Interviewer: The target is a YdhG-like domain-containing protein from Actinomycetota.

Target sequence: MSYWFDVMARIKDDKYADQMAYLQENYGFSRAHANALVLYSRGNTTSKRFNTFADYLKPLDATKQMTMKAIFAAITAKFPKAELVIAWNQPMIKIDGRYVFGASAQKAHILIAPFNAEVIDDFRPRLADYKVNKKTIQVPVDWKVDKKLLTDLVAASARAGSSGLAR

Starting minibinder sequence: MNFYEELNRLMEERNRLYKVAKEKGREEAVEILNAAADVQGLAYFGDDEDAFLKFSREELSIVKEKLNS

Structure prediction before any mutation:
């Protein structure tokens, strides 16, 4: 019963590919069974699956709930065609069938992500007050949502993905 | 070739397979896709493009095999 949990605990710091190889080579797992065990051990997430934005928010503290609500409300108010969905067990925005924005509540901050690296680079002069990663921008859990910045990021992400150029 | 183009293609195929798995009552395939979602989210928001793509491709390969067997 707990045997496989003990095995996975011993290799919990290994990379995905090494965990997969370890299970298949040392325990004879099929690729499918090894992948299921690795993903289950890393995610522990079937009990935390979120089907709706409301479900995503429920386990968060009140401050994170308020800020996440404000972020997505600003976007949906500005873009009536925006669809708020759950993808990767995180809230995301789709416009015209494409993922253009997402956010993730972390322990000590919120990450927001315009799904386009060029958009982050183009906006860098406006992002000076934030920690900026390769694909994400870190905002405080109690961020006073900058609606203009936020909706400009979403608009740029939606446009860059659809046109690529010129329009 | 473009990371975001591949991301969107993989996510659309994932959504398609998830729908098929649920409609056919294929619980193991549904569980694999659900477990993979958190790993994908952690990889993306942790700036690990390579892990995100590898997890997504492997997930889809495994689920397609499950649904066709």
């Amino acid at each position: 019963m707990s045997y496989w949990f003990d095995v996975m605990a011993r290799i919990k710091d290994d990379k995905y590919a090494d965990q997969m190889a370890y299970l298949q080579e040392n325990y004879g797992f099929s690729r499918a069974h090894a992948n299921a065990l690795v993903l289950y051990s890393r995610g522990n997430t079937t009990s935390k699956r979120f089907n709706t934005f409301a479900d995503y928010l429920k386990p968060l503290d009140a401050t994170k709930q308020m800020t996440m609500k404000a972020i997505f409300a600003a976007i949906t108010a500005k873009f009536p065609k925006a669809e708020l969905v759950i993808a990767w067990n995180q809230p995301m925005i789709k416009i015209d069938g494409r993922y253009v924005f997402g956010a993730s509540a972390q322990k000590a901050h919120i990450l927001i992500a315009p799904f386009n690296a060029e958009v982050i680079d183009d906006f860098r002069p406006r992002l000076a007050d934030y920690k900026v990663n390769k694909k994400t921008i870190q905002v405080p859990v109690d961020w006073k949502v900058d609606k203009k910045l936020l909706t400009d990021l979403v608009a740029a992400s939606a446009r860059a993905g659809s046109s690529g150029l010129a329009r | 070739m473009n990371f975001y183009e591949e991301l969107n293609r993989l996510m659309e195929e994932r959504n398609r397979l998830y729908k098929v798995a649920k409609e056919k009552g294929r619980e193991e395939a549904v569980e694999i896709l659900n477990a993979a979602a958190d790993v994908q989210g952690l990889a993306y928001f942790g700036d690990d493009e390579d892990a995100f793509l590898k997890f997504s491709r492997e997930e889809l390969s495994i689920v397609k095999e499950k649904l066709n067997s």

Designer: All structures and binding changes here come from a model's prediction of each variant's interface, not from measurement.

Interviewer: The first trial changes the binder's leucine 7 to valine in helix 1 and glutamate 58 to lysine in helix 3. What happens?

Designer: By the model, binding is about as likely as before, so the start remains the parent sequence. Leu7 rests against the target's Trp88, and Val7 touches both Trp88 and Phe115 in a shifted pose. Neither residue at position 58 holds a steady contact. The target's Arg49 gains a hydrogen bond from binder Asn34 but also has the like-charged binder Arg14 nearby, and these effects may cancel.

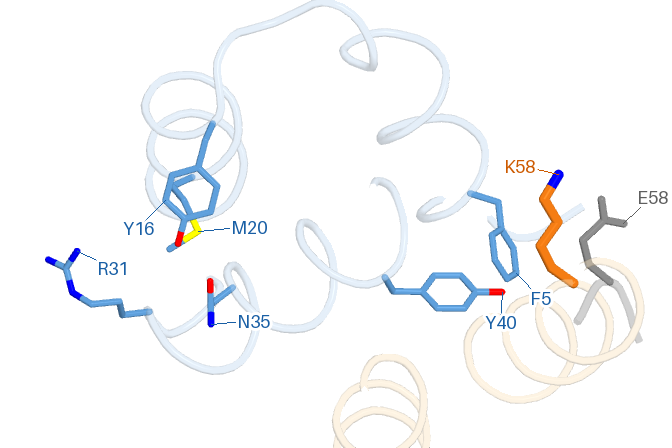
Glutamate 58 to lysine, with the old side chain gray, the new one orange, and target residues including Tyr16, Arg31 and Asn35 blue. In every panel, a dashed line is a polar contact in that particular model; the text follows the consensus of the predictions, so the two can differ.

Interviewer: What about asparagine 8 to aspartate, in helix 1?

Designer: The model finds this variant less likely to bind, and it is dropped. Asn8 hydrogen-bonds to the backbone of the target's Tyr99. Aspartate lacks the amide's donor group, which may matter, but the variant's pose is too uncertain to confirm that.

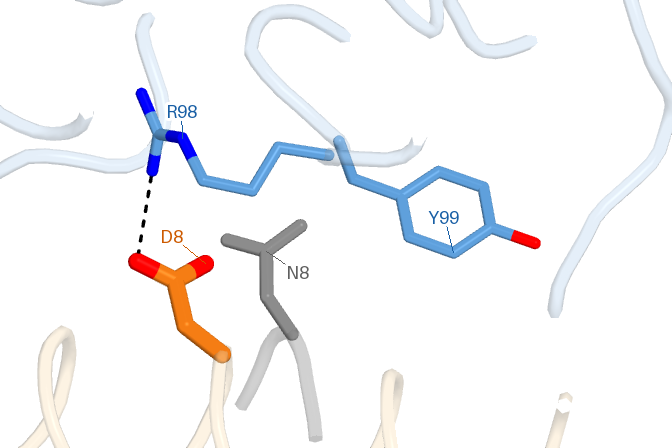
Asparagine 8 to aspartate, beside target Arg98 and Tyr99.

Interviewer: And serine 61 to tyrosine, in helix 3?

Designer: The predicted chance of binding hardly moves, and Ser61 stays. Neither side chain makes lasting contact with the target.

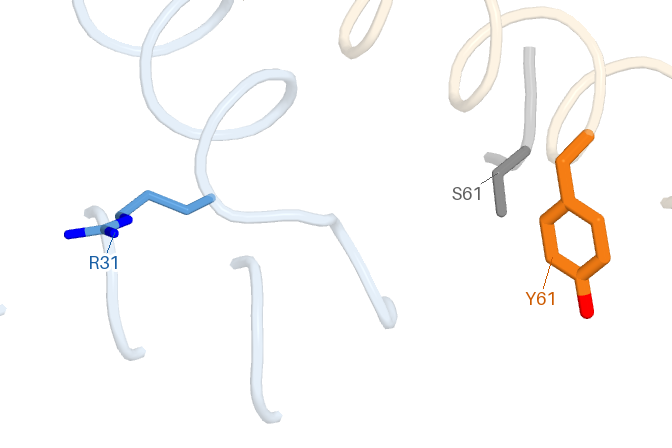
Serine 61 to tyrosine, with target Arg31.

Interviewer: How does glutamate 12 to aspartate fare in helix 1?

Designer: It is about as likely to bind, by the model, so the parent sequence stands. Glu12 forms a salt bridge with the target's Lys94. Aspartate keeps the charge on a shorter arm, but without a reliable pose it is unclear whether the bridge survives.

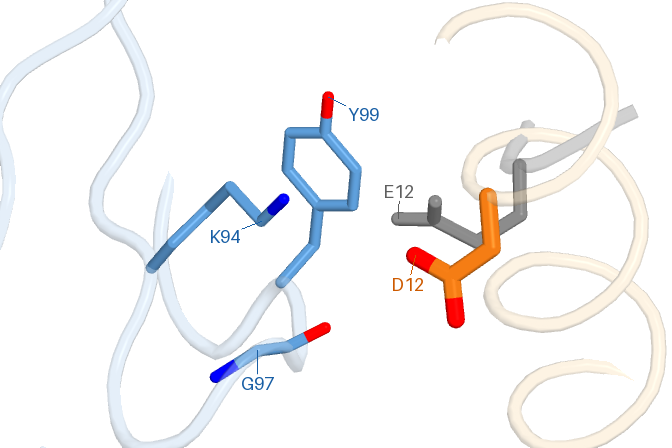
Glutamate 12 to aspartate, with target Lys94, Gly97 and Tyr99.

Interviewer: What does isoleucine 62 to valine do in helix 3?

Designer: It leaves predicted binding much the same and is not kept. Neither residue steadily engages the target, so trimming one carbon probably matters little there.

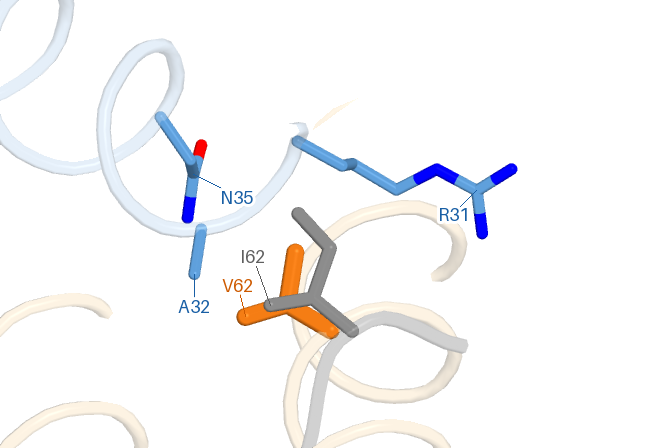
Isoleucine 62 to valine, with target Arg31, Ala32 and Asn35.

Interviewer: This trial pairs methionine 11 to histidine in helix 1 with asparagine 34 to tryptophan in helix 2. What is the result?

Designer: Binding becomes less likely in the model, and both are discarded. Met11 lies against the target's Trp88 and Tyr99, and Asn34 against its Arg49. The variant cannot be placed with confidence, and neither mutation can be blamed individually.

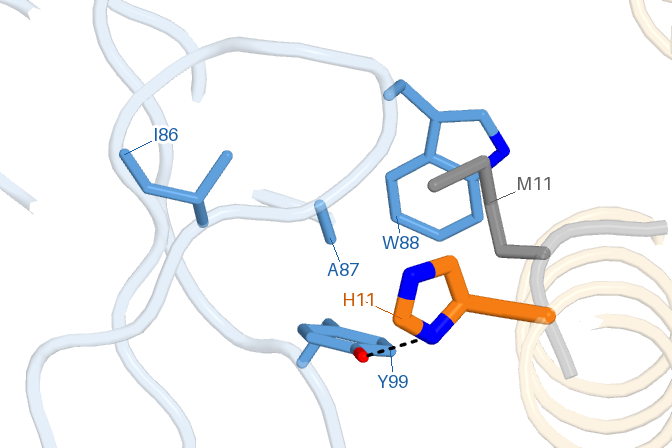
Methionine 11 to histidine, with target Ile86, Ala87, Trp88 and Tyr99.

Interviewer: What about phenylalanine 52 to alanine, in helix 3?

Designer: By the model, this variant is far more likely to bind, and it becomes the parent sequence. Phe52 leans on the target's Trp88, whereas Ala52 meets its Tyr16 as the binder shifts. Binder Phe45 now reaches Trp88, and binder Leu42 settles against target Leu39 and Arg42, although a hydrogen bond to target Asn89 is lost. The rigid ring at position 52 may have been preventing a better overall fit.

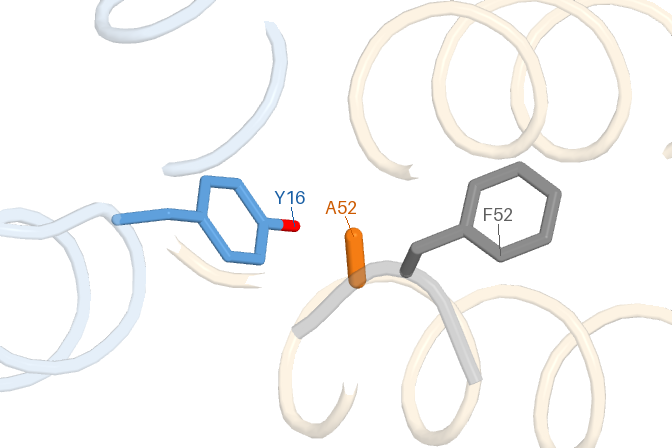
Phenylalanine 52 to alanine beside target Tyr16, with the old binder laid onto the new pose.

Interviewer: And asparagine 8 to tryptophan?

Designer: That makes binding less likely, according to the model, so Asn8 stays. Both residues touch the target's Arg98 and Tyr99, but tryptophan gives up the hydrogen bond to the Tyr99 backbone. Binder Tyr44 also trades target Trp88 and Lys135 for Met92. The large ring seems to find no new partner to repay the lost bond.

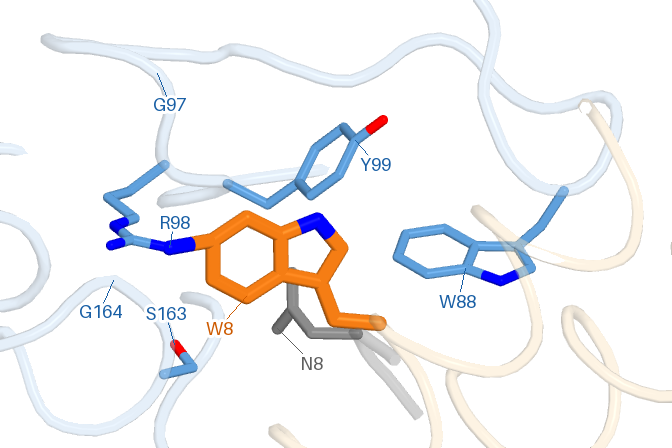
Asparagine 8 to tryptophan, with target residues including Trp88, Arg98 and Tyr99.

Interviewer: What comes of glutamate 49 to leucine, in helix 3?

Designer: The model rates it far less likely to bind, and it is rejected. Glu49 forms salt bridges with the target's Lys134 and Lys135. Leucine still touches Lys135 but cannot pair with either charge, which suggests that this patch needs an acidic partner.

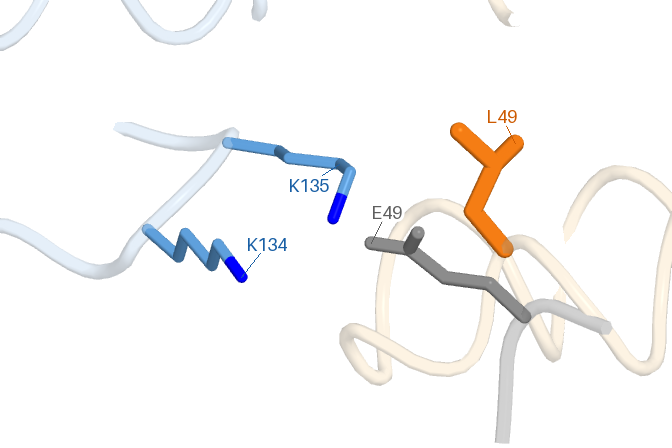
Glutamate 49 to leucine, with target Lys134 and Lys135.

Interviewer: How about asparagine 8 to valine?

Designer: This one is more likely to bind, by the model, and Val8 joins the parent sequence. It exchanges the backbone hydrogen bond for contact with the target's aromatic Trp88, Tyr99 and Phe115. The gains elsewhere, such as a backbone hydrogen bond from binder Ala43 to target Lys135, also appear with tryptophan. The likelier explanation is therefore how a compact, nonpolar side chain fits among those rings.

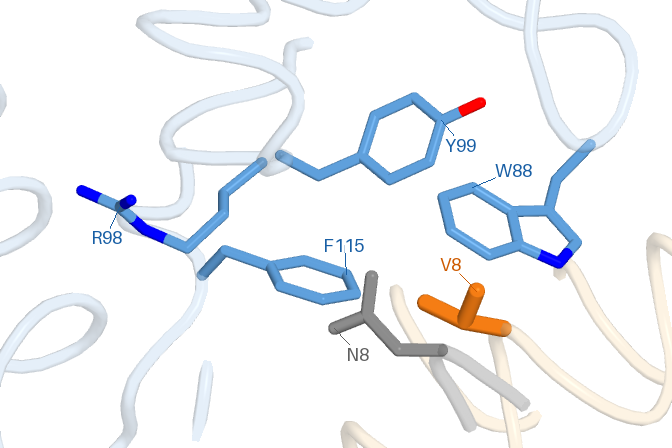
Asparagine 8 to valine, with target Trp88, Arg98, Tyr99 and Phe115.

Interviewer: What does alanine 52 to methionine do?

Designer: It raises the modelled likelihood of binding and is carried forward. Ala52 by now only grazes the target's Tyr16, while Met52 sits firmly against it. Binder Asp38 also gains a hydrogen bond to target Asn44, though binder Val39 and Leu42 leave Tyr16. A flexible methionine can plausibly fill this space in a way that neither small alanine nor rigid phenylalanine can.

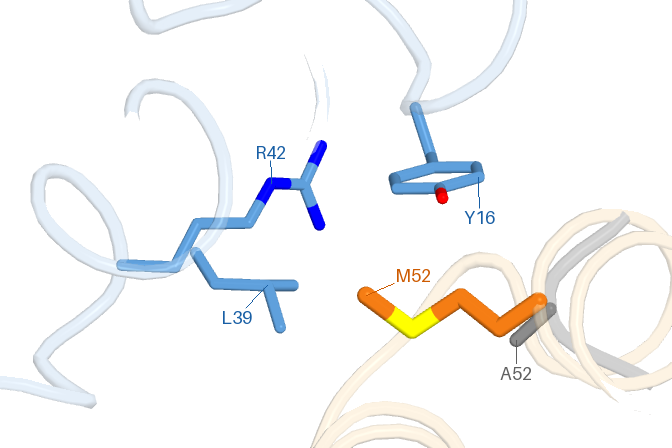
Alanine 52 to methionine, with target Tyr16, Leu39 and Arg42.

Interviewer: And glutamate 49 to leucine on this parent sequence?

Designer: Binding is again far less likely in the model, so Glu49 remains. The salt bridges to target Lys134 and Lys135 cannot form, and this time no dependable pose emerges. A large drop in both backgrounds strengthens the case for a negative charge here.

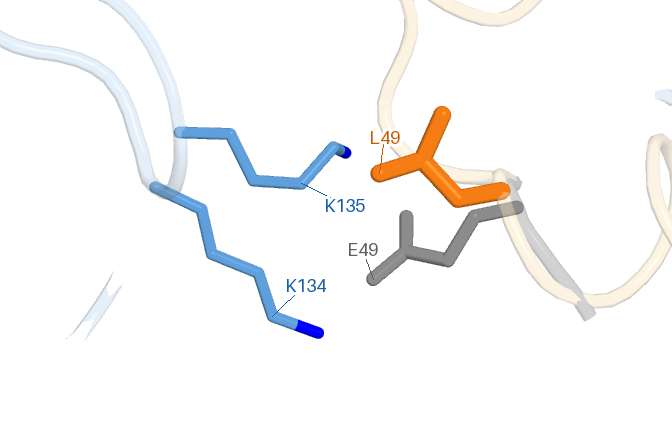
Glutamate 49 to leucine near target Lys134 and Lys135, with the variant laid onto the earlier design's pose.

Interviewer: What happens with methionine 11 to tyrosine, plus leucine 42 to alanine in helix 2?

Designer: The model judges the pair more likely to bind, and both enter the parent sequence. Met11 touches target Trp88 and Tyr99, whereas Tyr11 lies along Ala87 and Trp88 and hydrogen-bonds to the Trp88 backbone. Ala42 keeps leucine's contact with target Leu39, while binder Asp38 lets go of target Asn44. Tyrosine's combination of ring and hydroxyl may help, but this trial cannot separate the two mutations.

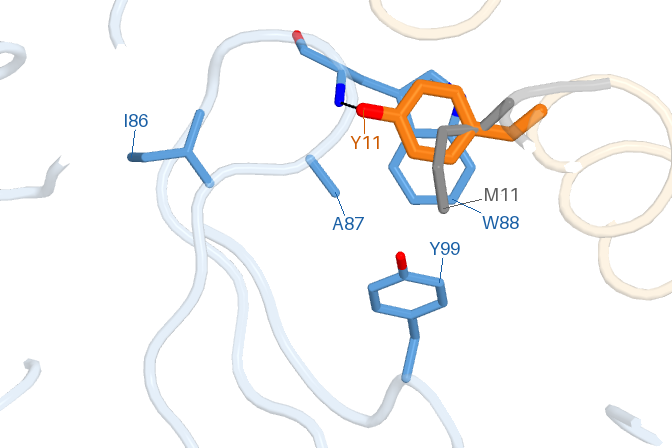
Methionine 11 to tyrosine, with target Ile86, Ala87, Trp88 and Tyr99.

Interviewer: What about glutamate 5 to methionine, in helix 1?

Designer: Predicted binding is essentially unchanged, and Glu5 stays. It only brushes Leu165 and Ala166 in the target's tail, and methionine finds no stable partner.

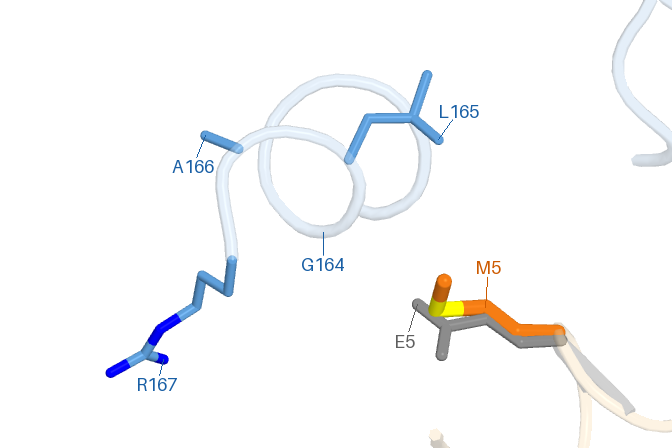
Glutamate 5 to methionine, with target Gly164 through Arg167.

Interviewer: And glutamate 59 to glutamine, in helix 3?

Designer: By the model, it is about equally likely to bind, so the parent sequence holds. A salt bridge with the target's Arg31 fades to a glancing contact, while binder Glu49 adds packing against target Lys135. This bridge appears to matter much less than those made by Glu49.

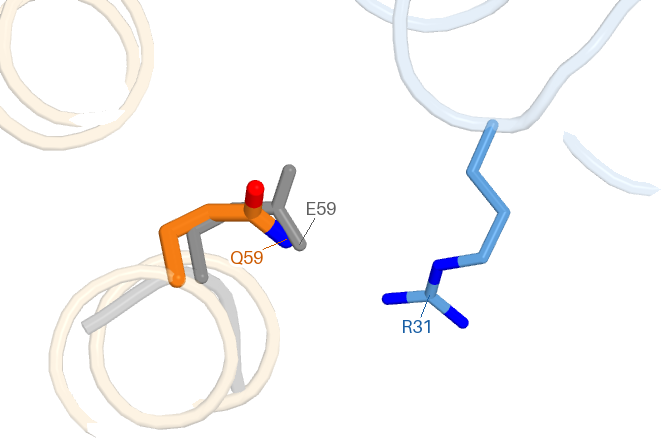
Glutamate 59 to glutamine, with target Arg31.

Interviewer: How do glutamine 40 to phenylalanine and phenylalanine 45 to isoleucine fare together in helix 2?

Designer: They leave the design far less likely to bind, by the model, and neither is kept. Phe40 still touches the target's Trp88 but loses glutamine's hydrogen bond to it. Phe45 spreads across the target's strands at Gln90, Gly102, Ala103, Ser104, Leu111 and Ala113, whereas Ile45 reaches only Leu111 and Thr136. The lost bond, the lost flat ring or both could be responsible.

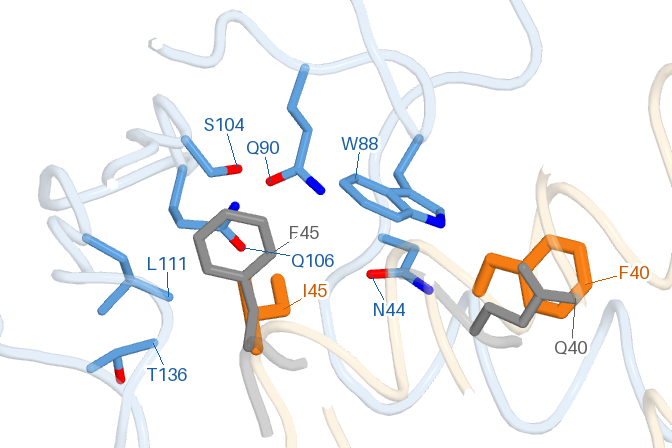
Phenylalanine 45 to isoleucine and glutamine 40 to phenylalanine, with target residues including Trp88, Gln90, Leu111 and Thr136.

Interviewer: What about leucine 7 to tryptophan with alanine 42 to tyrosine?

Designer: The predicted likelihood of binding falls sharply, and both are dropped. Like leucine, Trp7 touches the target's Trp88 and Phe115. Tyr42 keeps target Leu39 and adds a hydrogen bond to the backbone of target Asn44. However, binder Tyr4, Val8 and Val39 lose their respective contacts with target Ala117, Phe115 and Leu39. Extra bulk at either site may push its neighbours away.

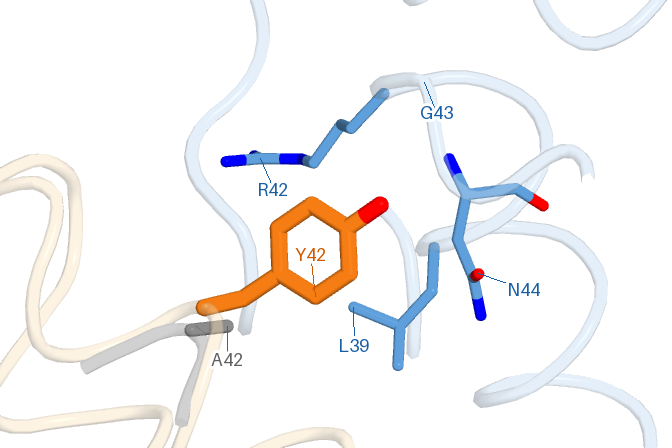
Alanine 42 to tyrosine, with target Leu39, Arg42, Gly43 and Asn44.

Interviewer: What does alanine 51 to methionine do in helix 3?

Designer: The model sees about the same chance of binding, so Ala51 stays. Alanine skims the target's Tyr16 and Ala17, and methionine makes fuller contact with Ala17, apparently to little effect.

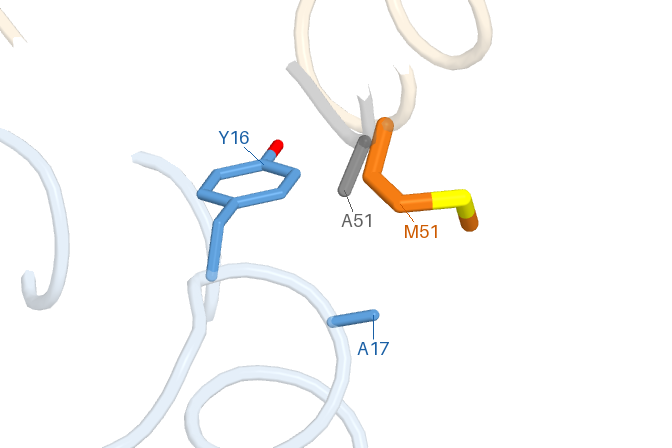
Alanine 51 to methionine, with target Tyr16 and Ala17.

Interviewer: And tyrosine 11 to serine?

Designer: That variant is less likely to bind, by the model, and Tyr11 is retained. Serine still touches the target's Trp88 but loses the backbone hydrogen bond and the contact with Ala87. Binder Phe45 also slips off target Ala113. A hydroxyl alone seems insufficient without the ring's reach and surface.

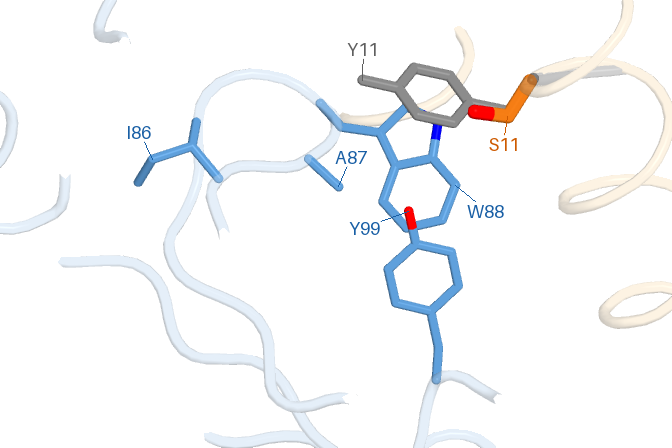
Tyrosine 11 to serine, with target Ile86, Ala87, Trp88 and Tyr99.

Interviewer: Which design comes out best overall?

Designer: It carries asparagine 8 to valine, methionine 11 to tyrosine, leucine 42 to alanine and phenylalanine 52 to methionine. By the model, it is far more likely to bind than the start, and its interface is predicted with confidence.

Final sequence: MNFYEELVRLYEERNRLYKVAKEKGREEAVEILNAAADVQGAAYFGDDEDAMLKFSREELSIVKEKLNS

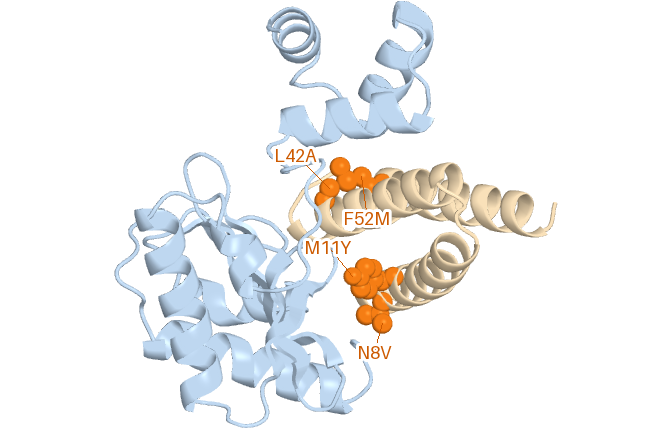
The final complex, with the target pale blue, the binder pale orange and the side chains that differ from the start as orange spheres.

Interviewer: What does this target want from a binder?

Designer: The predictions favor close nonpolar packing around the target's Trp88, Tyr99 and Phe115. Helix 1 supplies it through Tyr4, Leu7, a compact Val8 and Tyr11, which also reaches the target's backbone with a hydrogen bond. In helix 2, they favor a polar Gln40 beside target Trp88 and an aromatic Phe45 on the strands, though those two are only tested together. Binder Tyr44 and Phe55 also make broad contacts but are never varied.

In helix 3, the predictions strongly favor an acidic residue at position 49, facing target Lys134 and Lys135. They also prefer a flexible methionine at 52, against target Tyr16.

On the binder, they argue against phenylalanine at 52, leucine at 49, aspartate or tryptophan at 8, serine at 11, and large aromatics at 7 and 42 together. The mutations tried at the periphery, at positions 5, 51, 59, 61 and 62, make little predicted difference.